The surface that this antibody Fv covers on the DUF2007 domain-containing protein from Streptosporangiales spans several strands, their neighbouring loops and one side of a helix. It is rich in charged side chains, with hydrophobic ones scattered among them.

Target sequence: MDAIMMLGWLLEHDVNALIRVDAERGGIRPWTFHASGGPQDDRWTVRADAYSAEECLQQVRKALRAHGLDLPEQGS

Starting design: VH: QVHLQQSGAELLRPGTSVKMSCKASGYTFTDQDIGWTKQRPGHGLEWIGDINVYAGVINYNEKFKGKATLTADKSSSTAYMQFSSLTSEDSAIYYCARPPFVILVVGTTSYWGQGTSVTVSS VL: DIILTQDELSNPVTSGESVSISCRSSKSLLDDFGDNLLNWFLQRPGQSPQLLIYLASNRASGVSDRFSGSGSGTDFTLEISRVKAEDVGVYYCQQTRHAPLTFGGGTKLEIK

Predicted structure:
């Protein structure tokens, strides 16, 4: 699953999400994923910082699974 | 029950090398970085570097480039740090830890090994 | 390199009191998401460091609600309410915003 398809899937599941690279953090995990969701009175947030886009997506899958969101395994 | 078990204390002579280990258990080793930190008696904590076990990427504090070498063995779930050309300034407790940077909201914490004491005597 | 300055506590603390520990950064630790990339650790005597606070204000898993973090940009504070004997040790702030990662010099908490 690529990042664009993942963001689309998250939108369909009412999750706010952002993936970015921070060039000022070169050498200390410049890829960042940030997401939030859940009921207004029980909001959750997740953040992952990684060295590559691929690692970032792997961390995202694990973080979201902890909140009951099971991303498709590939471009499905 | 995440656990990081570090190798035992070392007494070494100046000019030699040491390689210390950090064996991880209770999680999938490739999921998280291993970072290394130096603590001298009466001094604070000093970051040495991190190894990203998933991608094999290593980031060193410039102060320790050429001095420290970080490696990992996926088959044994063990991270290693080697110091070369030891001096008395290398006498310290060395910690491995996970994760120093990756923050997950639910259940977020860091796990530290018990430390490896290195003494370099002349 | 980013310098994190922590002031010393002037006196040992009476059990049950509240205490504030400061950390000041030579450069802003705020990122473009609005998060401050500052952590707080406690190292109790003879023990490894333990994460208390991440992203300046979030308590790590299993940390007592007596600990709270605040601040933004360059000025940060760790508050400890109803100080107990188990809180004795050295408190370190750490920044992860700019390489190399750096720690403050530590603030020792003692109980009289």
């Amino acid at each position: 699953m690529d990042a664009i398809m993942m963001l689309g899937w998250l939108l369909e599941h009412d999750v706010n999400a952002l993936i970015r690279v921070d060039a000022e953090r070169g050498g200390i995990r410049p890829w960042t994923f940030h997401a939030s969701g859940g009921p207004q009175d029980d909001r959750w947030t997740v953040r992952a910082d990684a060295y590559s886009a691929e690692e970032c997506l792997q961390q995202v899958r694990k973080a979201l699974r902890a909140h009951g969101l099971d991303l498709p395994e590939q471009g499905s | 029950q995440v656990h990081l078990q570090q190798s035992g204390a070392e007494l070494l002579r100046p000019g030699t090398s040491v390689k210390m280990s950090c064996k991880a258990s209770g999680y999938t080793f490739t999921d998280q970085d291993i970072g290394w930190t130096k603590q001298r008696p009466g001094h604070g904590l000093e970051w040495i570097g991190d190894i990203n076990v998933y991608a094999g990427v290593i980031n060193y504090n410039e102060k320790f480039k050429g001095k420290a070498t970080l490696t990992a063995d996926k088959s044994s779930s063990t991270a290693y740090m080697q110091f070369s050309s030891l001096t008395s300034e290398d006498s310290a407790i060395y910690y491995c830890a996970r994760p120093p940077f990756v923050i997950l909201v639910v259940g977020t914490t860091s796990y530290w090994g018990q430390g490896t004491s290195v003494t370099v005597s002349s | 390199d980013i310098i994190l300055t922590q002031d010393e506590l002037s006196n040992p603390v009476t059990s049950g009191e509240s205490v504030s520990i400061s950390c000041r950064s030579s450069k802003s630790l705020l990122d473009d998401f609005g998060d401050n990339l500052l952590n707080w650790f406690l190292q109790r005597p003879g023990q490894s460091p333990q994460l208390l606070i991440y992203l300046a204000s979030n308590r790590a898993s299993g940390v007592s609600d007596r600990f709270s973090g605040s601040g933004s940009g360059t000025d940060f504070t760790l508050e400890i309410s109803r100080v107990k004997a188990e809180d004795v040790g050295v408190y370190y702030c750490q920044q992860t915003r700019h390489a190399p990662l750096t720690f403050g010099g530590g603030t020792k908490l003692e109980i009289k």

All structures and effects on binding described here come from computation, not experiment. Numbering runs sequentially along each chain. Binder residues are marked VH or VL, and unmarked residues belong to the target.

Round 1 combines VH L104T with VL D32S. VH Leu104 rests against Ala63, while VL Asp32 forms a salt bridge with Arg20 but lies near the like-charged Asp22. The model suggests that the pair leaves affinity about where it was. The threonine only grazes Thr45 and His67, and the serine hydrogen-bonds to Asp22. Giving up the acid removes both an attraction and a repulsion, which may cancel. The starting design remains the running best.

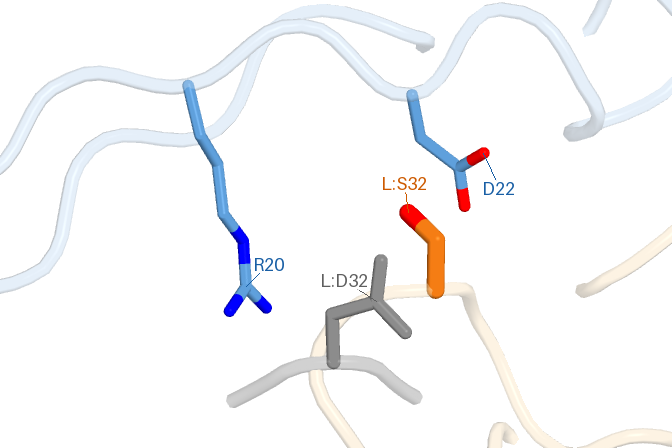
VL D32S beside Arg20 and Asp22, with the old side chain gray, the new one orange and target residues blue. Each close-up shows one of several predicted models, with close polar atoms joined by dashes; the text follows the consensus of the predictions, so the two can differ.

Round 2 tries VH V105P in CDR-H3, where the valine touches Thr45. Put simply, the binder is predicted to stick about as tightly as before. Proline leans on His67 instead, apparently exchanging one modest contact for another, and is not kept.

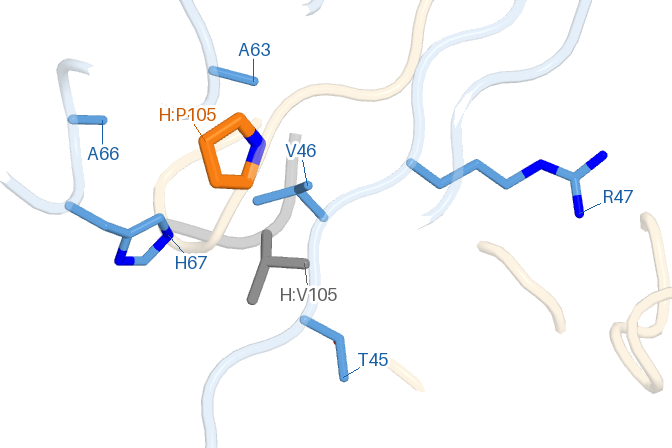
VH V105P near Thr45, Val46 and His67.

Round 3 pairs VH N59S with VL D32S. The asparagine lies against Gly27 and Tyr51, hydrogen-bonding to the latter, and the aspartate pairs with Arg20. Against the running best, the computed outcome is a wash. VH Ser59 bonds to the Gly27 backbone and VL Ser32 to Arg20. These new polar contacts may make up for the old, and neither mutation is retained.

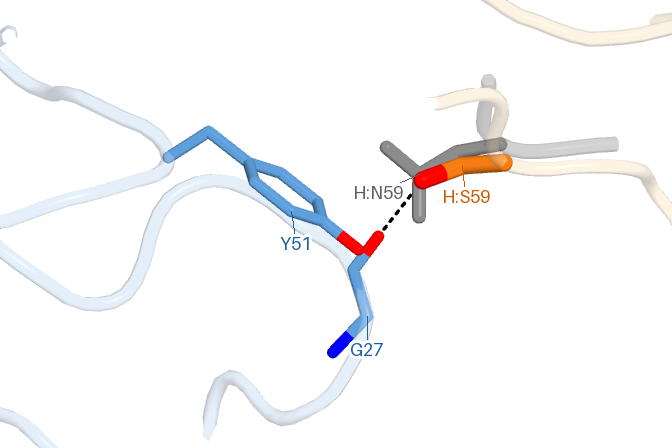
VH N59S with Gly27 and Tyr51.

Round 4 introduces VH Y54K in CDR-H2. The tyrosine lies across Glu54 and Gln58 on the helix and hydrogen-bonds to Glu54. The model suggests that affinity stays roughly level. Lysine bonds to Gln58 but forms no salt bridge with the nearby glutamates, which may be why its charge brings no advantage. Tyrosine stays.

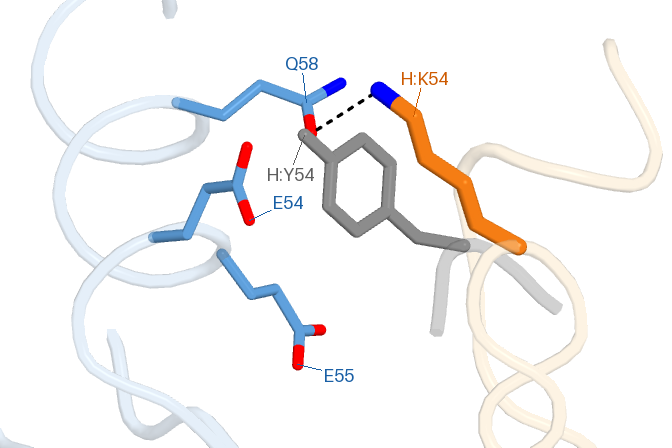
VH Y54K beside Glu54, Glu55 and Gln58.

Round 5 replaces aromatic rings through VH F101N and VL F33I. VH Phe101 sits against Arg29, and VL Phe33 covers Leu18, Arg20, Thr32 and His34. Put simply, the pair is predicted to make the binder stick far more tightly. VH Asn101 keeps the Arg29 contact and adds a backbone-to-backbone hydrogen bond with Asp49, while VL Ile33 settles on Leu18 and His34. Nearby, VH Ile103 now touches Arg47 and VL Ala99 touches Gly26. Smaller side chains may let the loops seat more closely, although neither mutation can be credited alone. Both enter the running best.

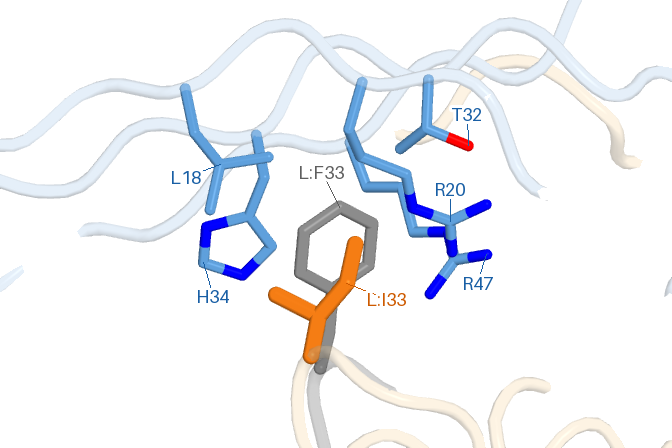
VL F33I among Leu18, Arg20, Thr32 and His34.

Round 6 makes VL L101I in CDR-L3, where leucine meets Ile28. The predicted outcome, relative to the running best, is essentially a draw. Isoleucine touches the same residue, suggesting that this hydrophobic contact accepts either shape. Leucine is retained.

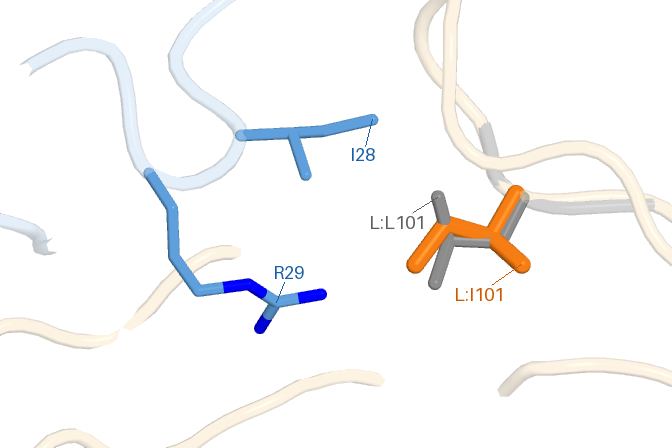
VL L101I next to Ile28 and Arg29.

Round 7 lengthens side chains with VH N101R and VL D31E. The asparagine contacts Arg29 and the Asp49 backbone, and the aspartate forms salt bridges with Arg20 and Arg47. The model suggests that affinity ends up lower than before. VH Arg101 pairs with Glu55 and bonds to the Asp49 backbone, but loses the backbone-to-backbone bond and the Arg29 contact. VL Glu31 keeps its salt bridges and adds Arg25, but approaches Asp22. VH Asp50 and VH Asn59 also lose touch with Tyr51. The added ion pairs seem not to repay the disturbed fit, and both mutations are dropped.

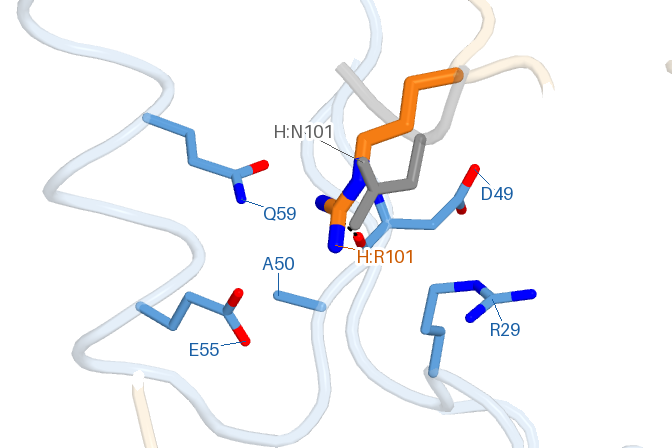
VH N101R with Arg29, Asp49 and Glu55.

Round 8 tests VH L104I, at the leucine resting on Ala63. In plain terms, the binder is expected to hold on much as before. Isoleucine also meets Ala63, so the branching probably matters little against this small helix residue. The running best is unchanged.

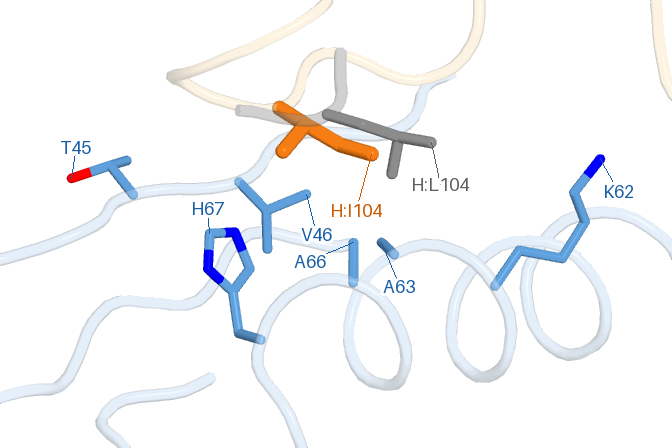
VH L104I near Lys62, Ala63 and Ala66.

Round 9 makes VH N52T in CDR-H2. The asparagine touches Tyr51 and hydrogen-bonds to Glu55. Compared with the running best, the modelled result is a wash. Threonine touches both residues without the hydrogen bond, and VH Asp33 slips off Tyr51. Added contact with Glu55 may offset these losses, and the mutation is set aside.

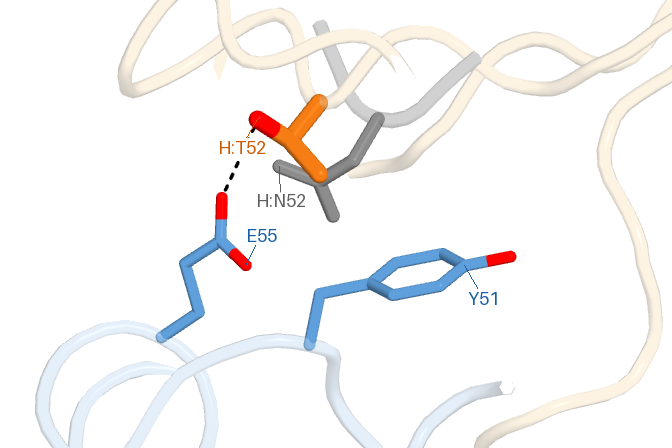
VH N52T beside Tyr51 and Glu55.

Round 10 brings VL H98A to CDR-L3, where the histidine only brushes Glu24 and Arg25. The model suggests that this leaves affinity higher than before. Alanine fits against Arg25, plausibly because removing an underused ring lets the loops draw together. The gain comes even though VH Asp50 loses its hold on Tyr51 and VL Arg97 nears the like-charged Arg25. The mutation joins the running best.

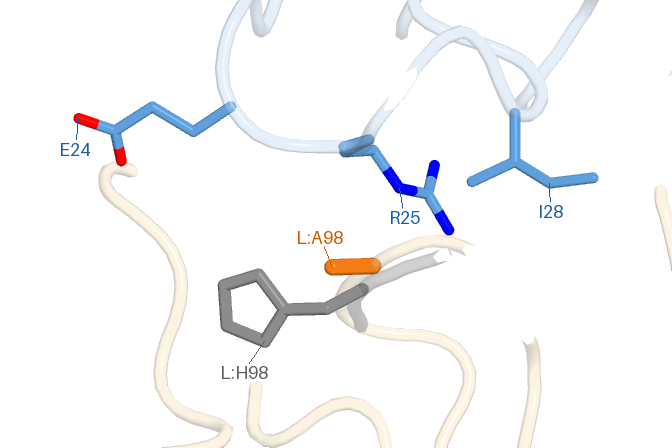
VL H98A with Glu24, Arg25 and Ile28.

Round 11 alters CDR-L1 with VL D31E and VL I33L. The aspartate pairs with Arg20 and Arg47, and the isoleucine covers Leu18 and His34. Put simply, the binder is predicted to stick less tightly. Glutamate preserves the salt bridges, while leucine keeps Leu18 but exchanges His34 for Arg20 and Thr32. VH Val57 also leaves Tyr51. Since round 7 also included VL D31E, the longer acid is a suspect, but neither round isolates it. Both mutations are discarded.

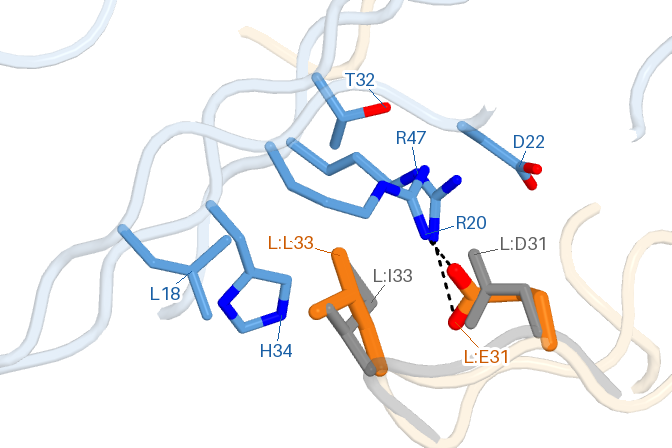
VL I33L and VL D31E among Leu18, Arg20, His34 and Arg47.

Round 12 tries VH N52S, again replacing the asparagine that meets Tyr51 and bonds to Glu55. Against the running best, the predicted outcome is a gain. Serine preserves both interactions, VH Asp50 recovers its contact and hydrogen bond with Tyr51, and VH Asp31 lies against Lys62. The site seems to favor a compact side chain that still bonds to Glu55: asparagine is larger, and threonine lacked that bond. Serine is carried forward.

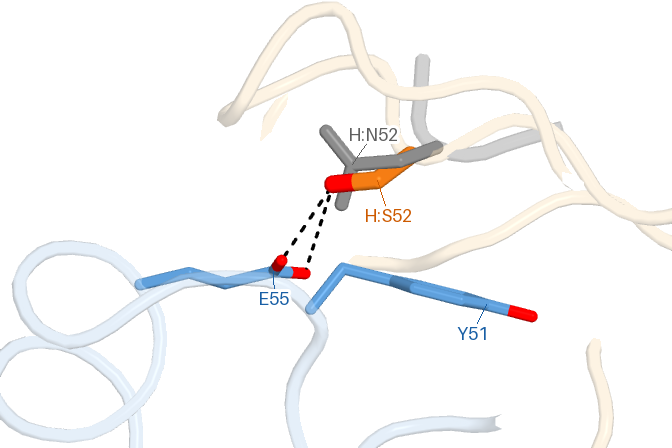
VH N52S beside Tyr51 and Glu55.

Round 13 combines VH V102I and VH V105P. VH Val102 touches Gln59, and VH Val105 now lies against Trp44 and Thr45. The model suggests little change in affinity. Isoleucine stays on Gln59, while proline meets Trp44, Val46 and His67. The packing appears to be rearranged without improving, so both valines remain.

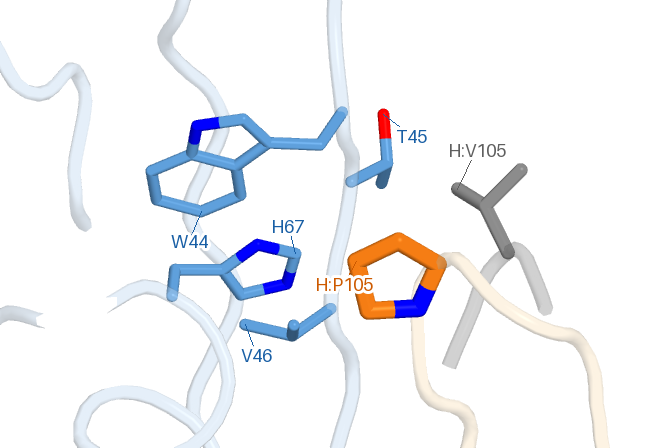
VH V105P among Trp44, Thr45, Val46 and His67.

Round 14 applies VH V105P alone, replacing the valine on Trp44 and Thr45. Simply put, the binder is expected to stick about as well as before. Proline shifts to His67, as in round 2, suggesting that this position has alternative resting places of similar value. It is not adopted.

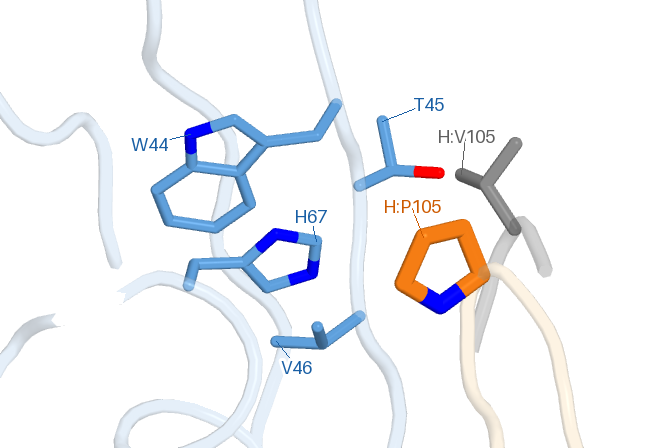
VH V105P near Trp44, Thr45 and His67.

Round 15 joins VH P99V with VH V102I. The proline contacts Arg29 and the valine Gln59. With the running best as the comparison, the computed outcome is a wash. VH Val99 scarcely reaches Arg29, VH Ile102 keeps Gln59, and VH Asp31 eases off Lys62. The contacts do not explain why these losses cost so little. Neither mutation is kept.

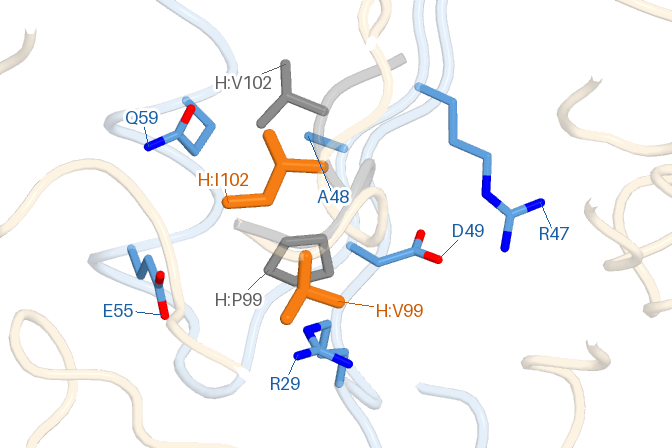
VH V102I and VH P99V with Arg29, Asp49 and Gln59.

The best design overall is the one from round 12, carrying VH N52S, VH F101N, VL F33I and VL H98A. Its interface is modelled with confidence, and it is predicted to bind far better than the starting design.

Final design: VH: QVHLQQSGAELLRPGTSVKMSCKASGYTFTDQDIGWTKQRPGHGLEWIGDISVYAGVINYNEKFKGKATLTADKSSSTAYMQFSSLTSEDSAIYYCARPPNVILVVGTTSYWGQGTSVTVSS VL: DIILTQDELSNPVTSGESVSISCRSSKSLLDDIGDNLLNWFLQRPGQSPQLLIYLASNRASGVSDRFSGSGSGTDFTLEISRVKAEDVGVYYCQQTRAAPLTFGGGTKLEIK

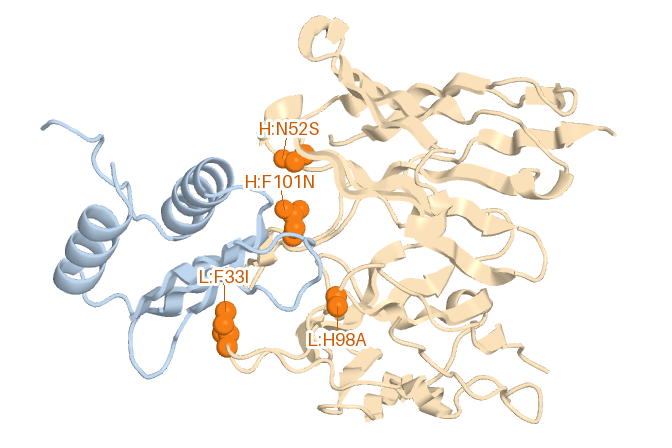
The final complex, with the target pale blue, the binder pale orange and side chains that differ from the start as orange spheres.

On this target, the predictions favor a close fit of compact side chains within a frame of salt bridges. Acids meet the basic residues: VL Asp31, VL Asp32 and VL Asp35 face Arg20 and Arg47, VH Asp33 and VH Asp50 face Arg29, and VH Asp31 faces Lys62. VL Arg97 answers Asp22 and Glu24. CDR-H3 lies along a strand, with VH Asn101 and VH Ile103 making backbone hydrogen bonds to Asp49 and Arg47.

Within that frame, the predictions favor a small hydrogen-bond donor at VH 52 beside Tyr51 and Glu55, and a small residue at VL 98 against Arg25. Asparagine at VH 101 and isoleucine at VL 33, over Leu18 and His34, are favored as a pair over phenylalanines. VL 101, on Ile28, and VH 102, 104 and 105 tolerate the similar nonpolar replacements tried. What the predictions discourage is reaching for more salt bridges with longer side chains, as with arginine at VH 101 alongside glutamate at VL 31, or combining that glutamate with leucine at VL 33.